The starting design is a 69-residue minibinder that lays two helices against ubiquitin-related modifier 1. Every structure is a model, and each gain, loss or lack of change described here is estimated by computation, not measured.

Target: MASDTLSLKIEFGGGLELLFSNIRSHKITLPHLVPIDNSMDGTSHVPSSSTPPSATDGDKPIKTKPADVTYLMHYLRDNLLKERAELFMENGTVRPGILVLINDTDWELEGEGEYELKDGDEIVFISTLHGG

Starting design: SFLEIKIASLRKVARRIKVRLEDHRNAIAESEEEGEEEAEDDRAYERNLKQVIRFLEEKIERREKELAQ

Predicted complex (target, then binder):
Amino acid sequence: MASDTLSLKIEFGGGLELLFSNIRSHKITLPHLVPIDNSMDGTSHVPSSSTPPSATDGDKPIKTKPADVTYLMHYLRDNLLKERAELFMENGTVRPGILVLINDTDWELEGEGEYELKDGDEIVFISTLHGG
Amino acid sequence: SFLEIKIASLRKVARRIKVRLEDHRNAIAESEEEGEEEAEDDRAYERNLKQVIRFLEEKIERREKELAQ
Repeated sequence: MASDTLSLKIEFGGGLELLFSNIRSHKITLPHLVPIDNSMDGTSHVPSSSTPPSATDGDKPIKTKPADVTYLMHYLRDNLLKERAELFMENGTVRPGILVLINDTDWELEGEGEYELKDGDEIVFISTLHGG
Repeated sequence: SFLEIKIASLRKVARRIKVRLEDHRNAIAESEEEGEEEAEDDRAYERNLKQVIRFLEEKIERREKELAQ
């Protein structure tokens, strides 16, 4: 069992699959540990010119944490979504009206974006939004 | 059990969508009493909600079969 990566099954429904090349089911691989840098990699950097960050392991200045659903949502937005990201994500989470199931359980019961992903997890995103 | 919790969660989600569908249908009925015709995007939305309900019910059925084994 490789502890370095997670193999996930992602499904889209309710018309959301149109934003992802009209493909309902995706199998993706994520790293188990991801950078902690404000949880949205590449959005901003805090200058630390006068304060060296040495409070952790001195050989690894980059802090990491287990990948969670928030990381997954940004991954999907940045790597699989073709355009119109505002129809999938808003304010760092899924757009209101999009349902999220984690292994057939409403993500509200699992900690939502903070749910720690596990190898073999199935994540379903379903839009209930009124289309246009 | 684990399966029972999943089934209950799916049923709760499905119930929320059914309420949303009912609210939508009630709003349409009010508009029709005022003489307005239902727009195509309102019909498409109803179809979308029904598809979501069917999807969730299929997941529930699959888990119920697992529980019966």

Binder helix 1 runs along the target's acidic N103–D106 loop, where K6 and S9 hydrogen-bond to the backbone and R16 pairs with D106. On helix 2, V52 and F55 cover target strand residue I126, Y45 meets the T128–H130 loop, and K59 and R63 pair with target D104. This design is the first baseline.

The variant combining S9→R, L49→Y and F55→K is predicted to be strongly damaging and cannot be placed reliably on the target. Binder S9 had bonded to the backbone of target D106, L49 had grazed T128, and F55 had rested against R24, V124 and I126. Lysine might be repelled by target R24, but no mutation can be singled out.

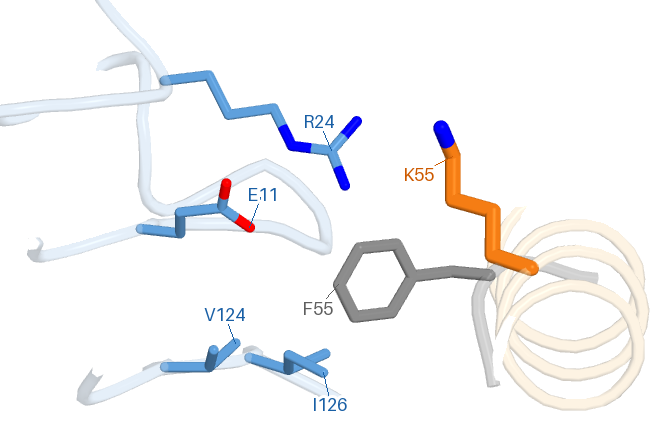
F55→K, overlaid on the earlier pose near target R24, V124 and I126, with the old side chain gray, the new one orange and target residues blue. These views use one predicted model apiece and draw its polar contacts as dashes; some don't hold up in repeat predictions, and the text doesn't count them.

Together, L10→K, R16→Y and Y45→F are predicted to be damaging, and the binder's position becomes uncertain. The mutations replace the leucine beside target D104, remove the charge that paired with D106, and strip the hydroxyl from the tyrosine bonded to the T128 backbone. Any of these could contribute.

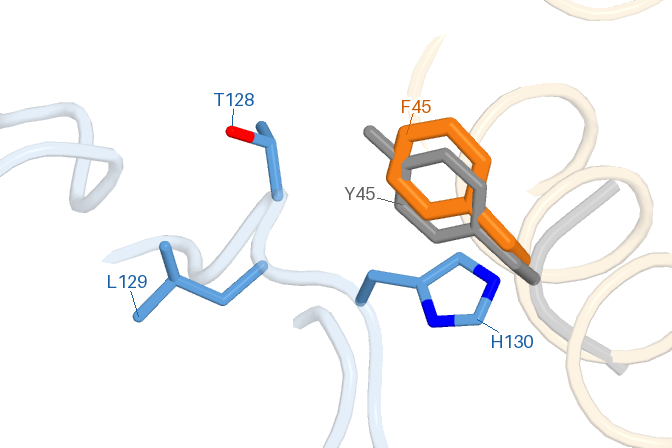
Y45→F, overlaid on the earlier pose beside target T128, L129 and H130.

For L49→V, F55→W and R63→Q, the predicted effect is damaging. W55 keeps target V124 and I126 but leaves R24, V49 makes no lasting contact, and Q63 trades the salt bridge with D104 for a hydrogen bond. Binder K6 also releases the N103 backbone. The larger ring apparently fails to offset the weaker polar contacts.

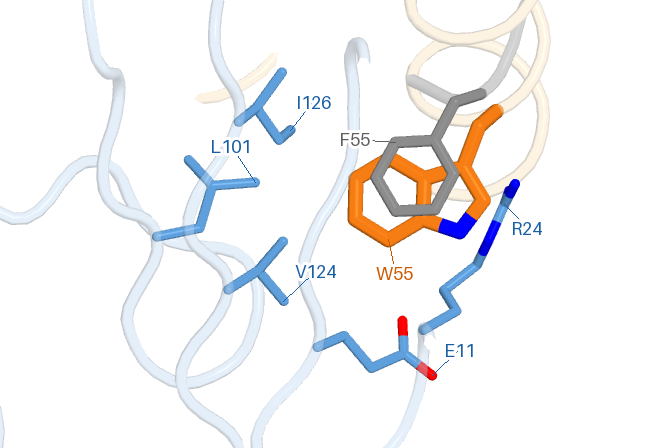
F55→W near target R24, V124 and I126.

N48→L, on helix 2, is predicted to be tolerated. Leucine stays against target G14 and adds T128, while binder V13 picks up L99. Binder K6 and D42 lose their hydrogen bonds, perhaps cancelling the extra packing, and the mutation is not kept.

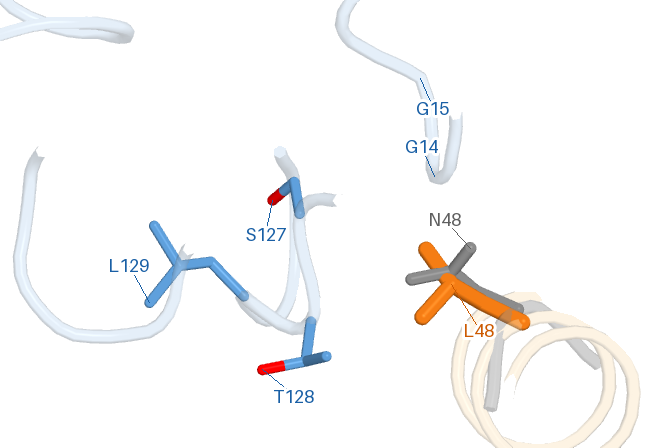
N48→L beside target G14 and T128.

A variant with L10→Y, D41→E and F55→Y is predicted to be damaging. Binder L10 had lain against target D104, D41 had skimmed H130, and F55 had covered V124 and I126. All three side chains grow, but without a dependable pose, crowding is only a guess.

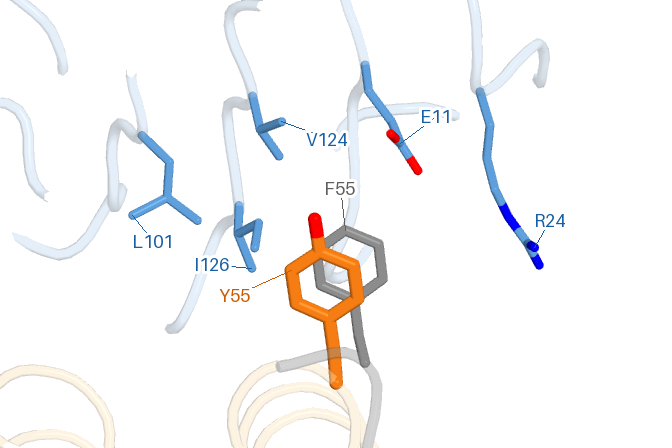
F55→Y near target R24, V124 and I126.

On its own, F55→E is predicted to be strongly advantageous. Glutamate gives up the hydrophobic contact with target V124 and I126, and instead touches G13, hydrogen-bonds to the G14 backbone and forms a salt bridge with R24. A carboxylate probably suits this spot because it satisfies both a backbone amide and a positive charge, which phenylalanine cannot do. Elsewhere, binder N48 gains a bond to the S127 backbone, and S9 moves its backbone bond from D106 to D104. This variant becomes the baseline.

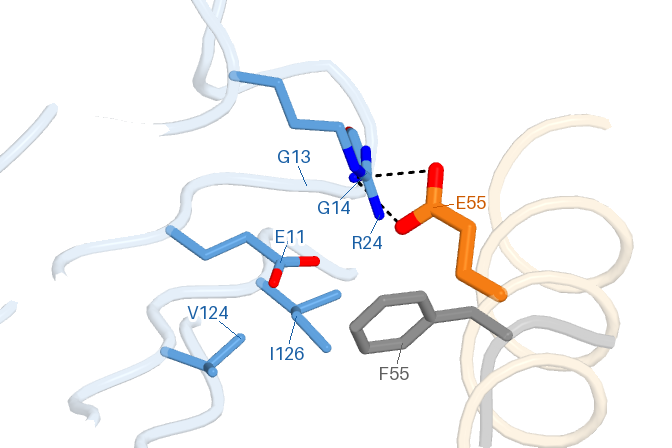
F55→E with target G13, G14 and R24.

The combination of L10→R, E55→D and R63→V is predicted to be strongly damaging, and no trustworthy pose emerges. Aspartate keeps the charge but may be too short to reach target G14 and R24. Valine also removes the salt bridges to D104 and E122, and arginine replaces the leucine beside D104, so the cause stays open.

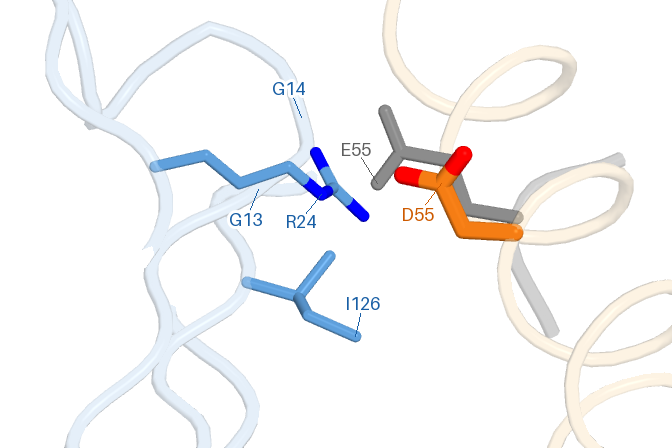
E55→D, overlaid on the earlier pose near target G13, G14 and R24.

E55→Y alone is predicted to be strongly damaging. Tyrosine settles against target L101 and I126, abandoning G14 and R24. The binder shifts, gaining contacts at L99 and T128, while its R16 loses target D106. Hydrophobic contact here seems a poor substitute for glutamate's polar anchoring.

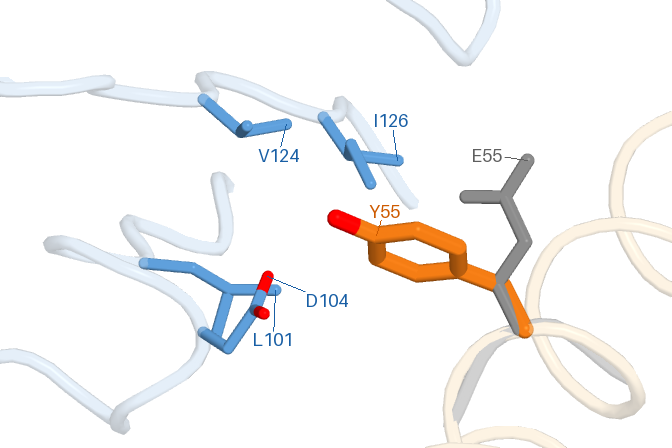
E55→Y near target L101 and I126, with the old binder overlaid on the new pose.

On helix 1, L10→W is predicted to be strongly damaging. Leucine had sat against target D104, and with tryptophan the binder has no well-defined placement. The indole may be too large to fit beside this loop.

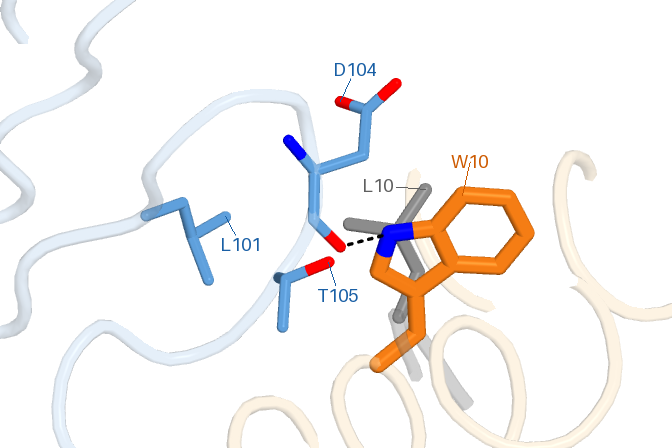
L10→W near target L101, D104 and T105.

The mutation Y45→Q is predicted to be tolerated. In this baseline the tyrosine only brushes target T128 and H130, whereas glutamine hydrogen-bonds to the backbone of both. Binder N48 loses its bond to S127, which may even out the exchange. The baseline stands.

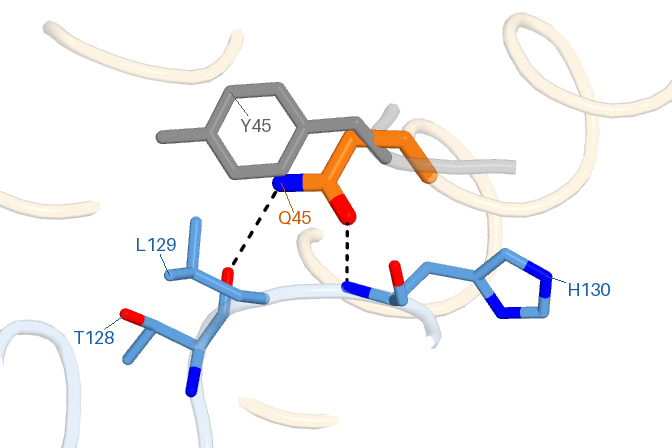
Y45→Q beside target T128, L129 and H130.

The prediction for K6→Y is strongly damaging. Tyrosine adds target N103 to the existing D104 contact, and binder K59 gains a salt bridge to D104, but S9 loses its backbone bond and K59 leaves V124. These exchanges hardly explain so large a drop, though removing a positive charge beside an acidic loop may matter.

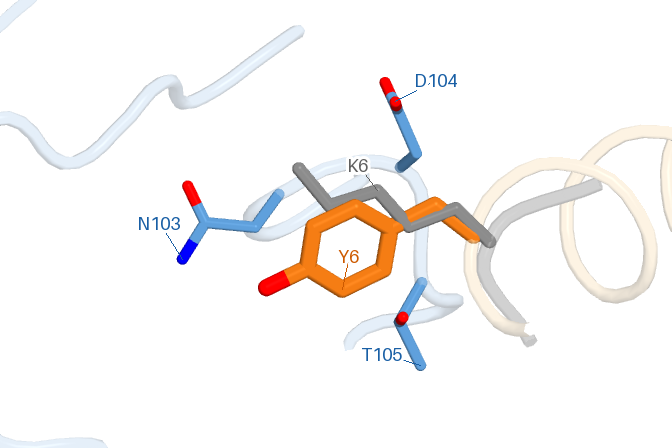
K6→Y beside target N103 and D104.

Made together, L10→W, E55→L and R63→E are predicted to be strongly damaging. In a shifted pose, W10 lies against target L101, T105 and D106, but L55 holds neither G14 nor R24. E63 puts a negative charge near D104, where arginine had formed a salt bridge, and binder R16 loses D106. Lost charge pairing plausibly outweighs the new packing.

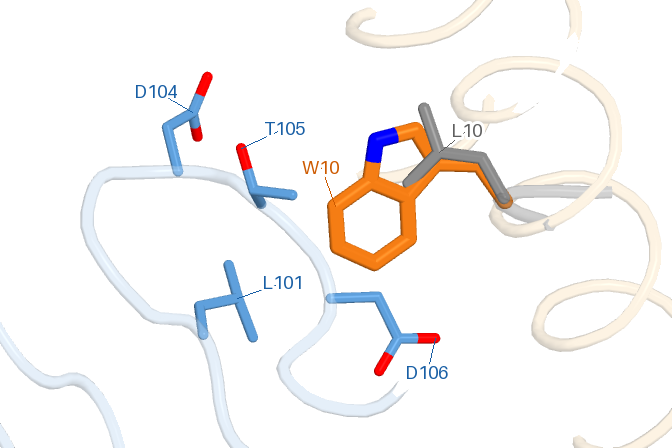
L10→W near target L101, T105 and D106, with the old binder overlaid on the new pose.

The helix 2 set N48→I, K59→M and R63→A is predicted to be strongly damaging and leaves the pose unresolved. These side chains cannot reproduce N48's bonds to the backbone of target S127 and L129, K59's salt bridge to E11, or R63's bridges to D104 and E122. Their separate costs are unknown.

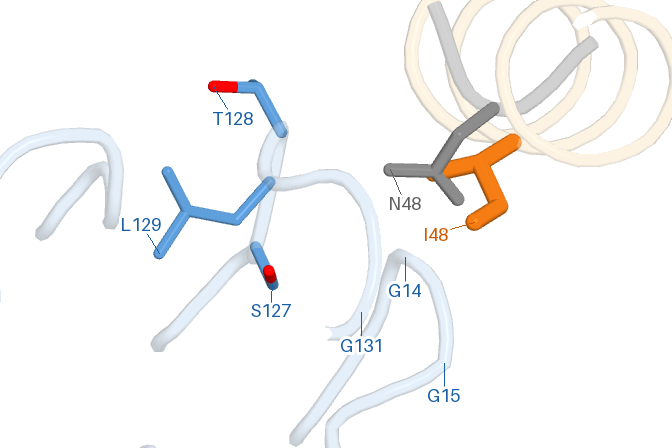
N48→I near target G14, S127 and L129.

K6→R is predicted to be advantageous. Lysine had simply rested against target D104, while arginine also touches N103 and forms salt bridges with D104 and E122. Its long reach and broad guanidinium group probably let it span the two acids. Binder S9 moves its hydrogen bond to T105, and R6 joins E55 in the baseline.

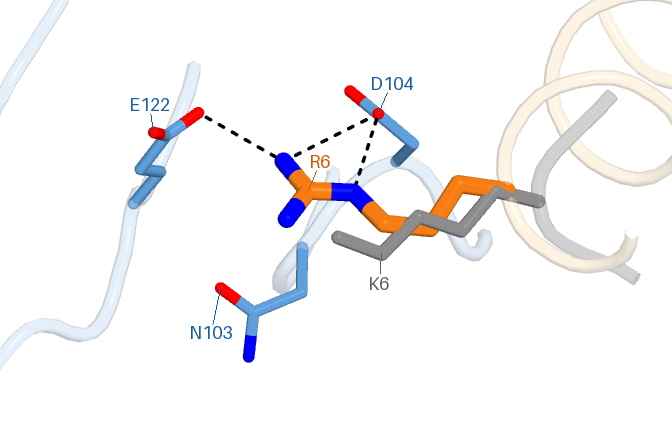
K6→R with target N103, D104 and E122.

By itself, K59→M is predicted to be tolerated. Methionine forfeits the salt bridge to target E11 and makes only glancing contact with L101, D104 and V124. That bridge appears dispensable in this setting, and the baseline is unchanged.

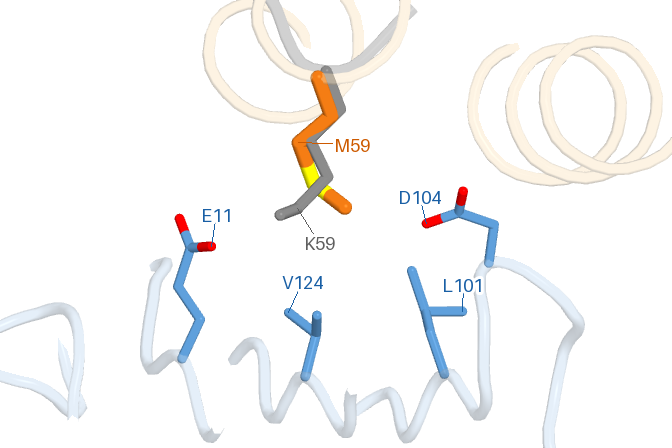
K59→M near target E11, L101, D104 and V124.

Combining Y45→Q, N48→H and K59→M is predicted to be advantageous. Q45 keeps tyrosine's contact with target L129 and bonds to the backbone of T128 and H130. H48 retains the S127 backbone bond and H130 contact while adding G14, T128 and L129. M59 remains marginal. Fuller engagement of the target loop is the likely reason, but histidine is never tested alone and cannot take sole credit. All three mutations enter the baseline.

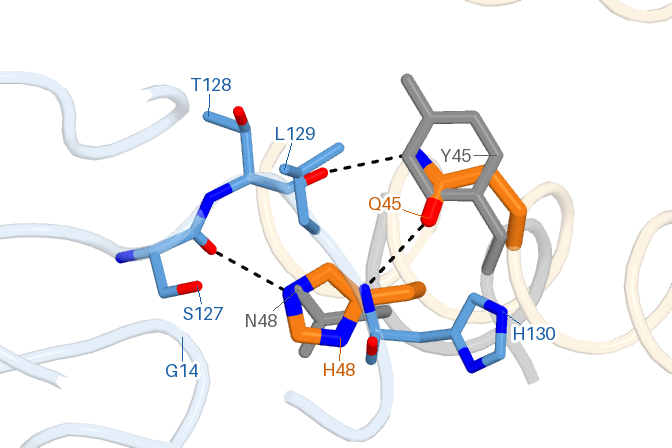
N48→H and Y45→Q with target G14 and S127–H130.

R20→S, on helix 1, is predicted to be tolerated. Arginine had touched and hydrogen-bonded to target T128, and the short serine makes no persistent contact. The bond seems to add little, perhaps because binder Q45 and H48 already engage T128. R20 is retained.

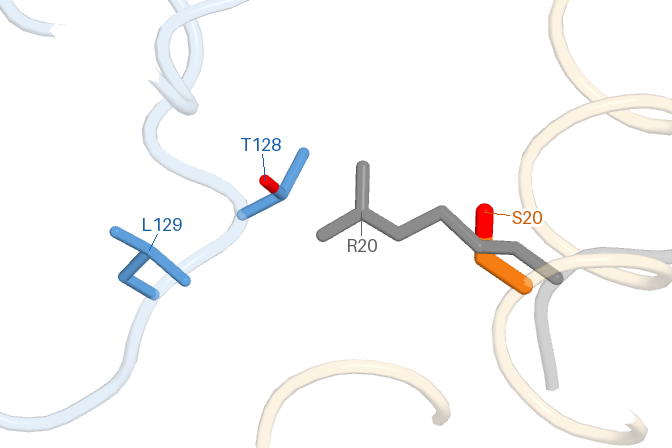
R20→S near target T128 and L129.

The best design carries K6→R, Y45→Q, N48→H, F55→E and K59→M. It is predicted to be a large improvement on the start, with a confidently modelled interface.

Final design: SFLEIRIASLRKVARRIKVRLEDHRNAIAESEEEGEEEAEDDRAQERHLKQVIRELEEMIERREKELAQ

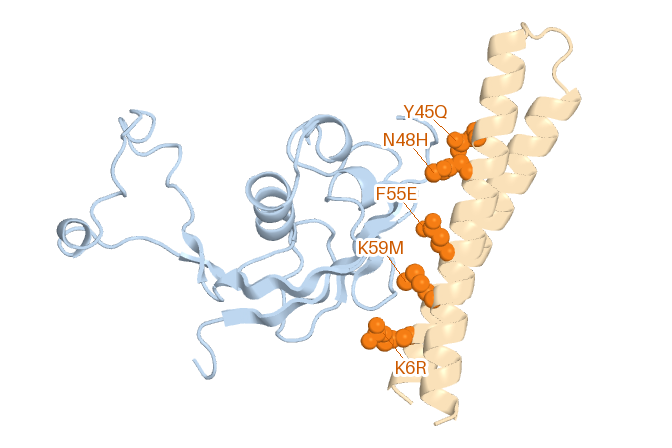
The final complex, with the target pale blue, the binder pale orange and the mutated side chains as orange spheres.

The predictions favor a binder that matches this target's charges and exposed backbone. The clearest preference is glutamate at binder position 55, reaching target R24 and G14. Arginine at 6 suits target D104 and E122, and arginines at 16 and 63 supply further salt bridges to the acidic patch, although neither is mutated alone. Glutamine at 45 and histidine at 48 are favored as a pair, bonding to the backbone of target S127–H130. Modest hydrophobic residues complete the interface, with binder L10 against target D104, V13 against L101 and V52 against I126, while positions 20 and 59 appear more forgiving. The predictions argue against tryptophan at 10, tyrosine at 6, aromatic rings at 55 and, less directly, a negative charge facing target D104.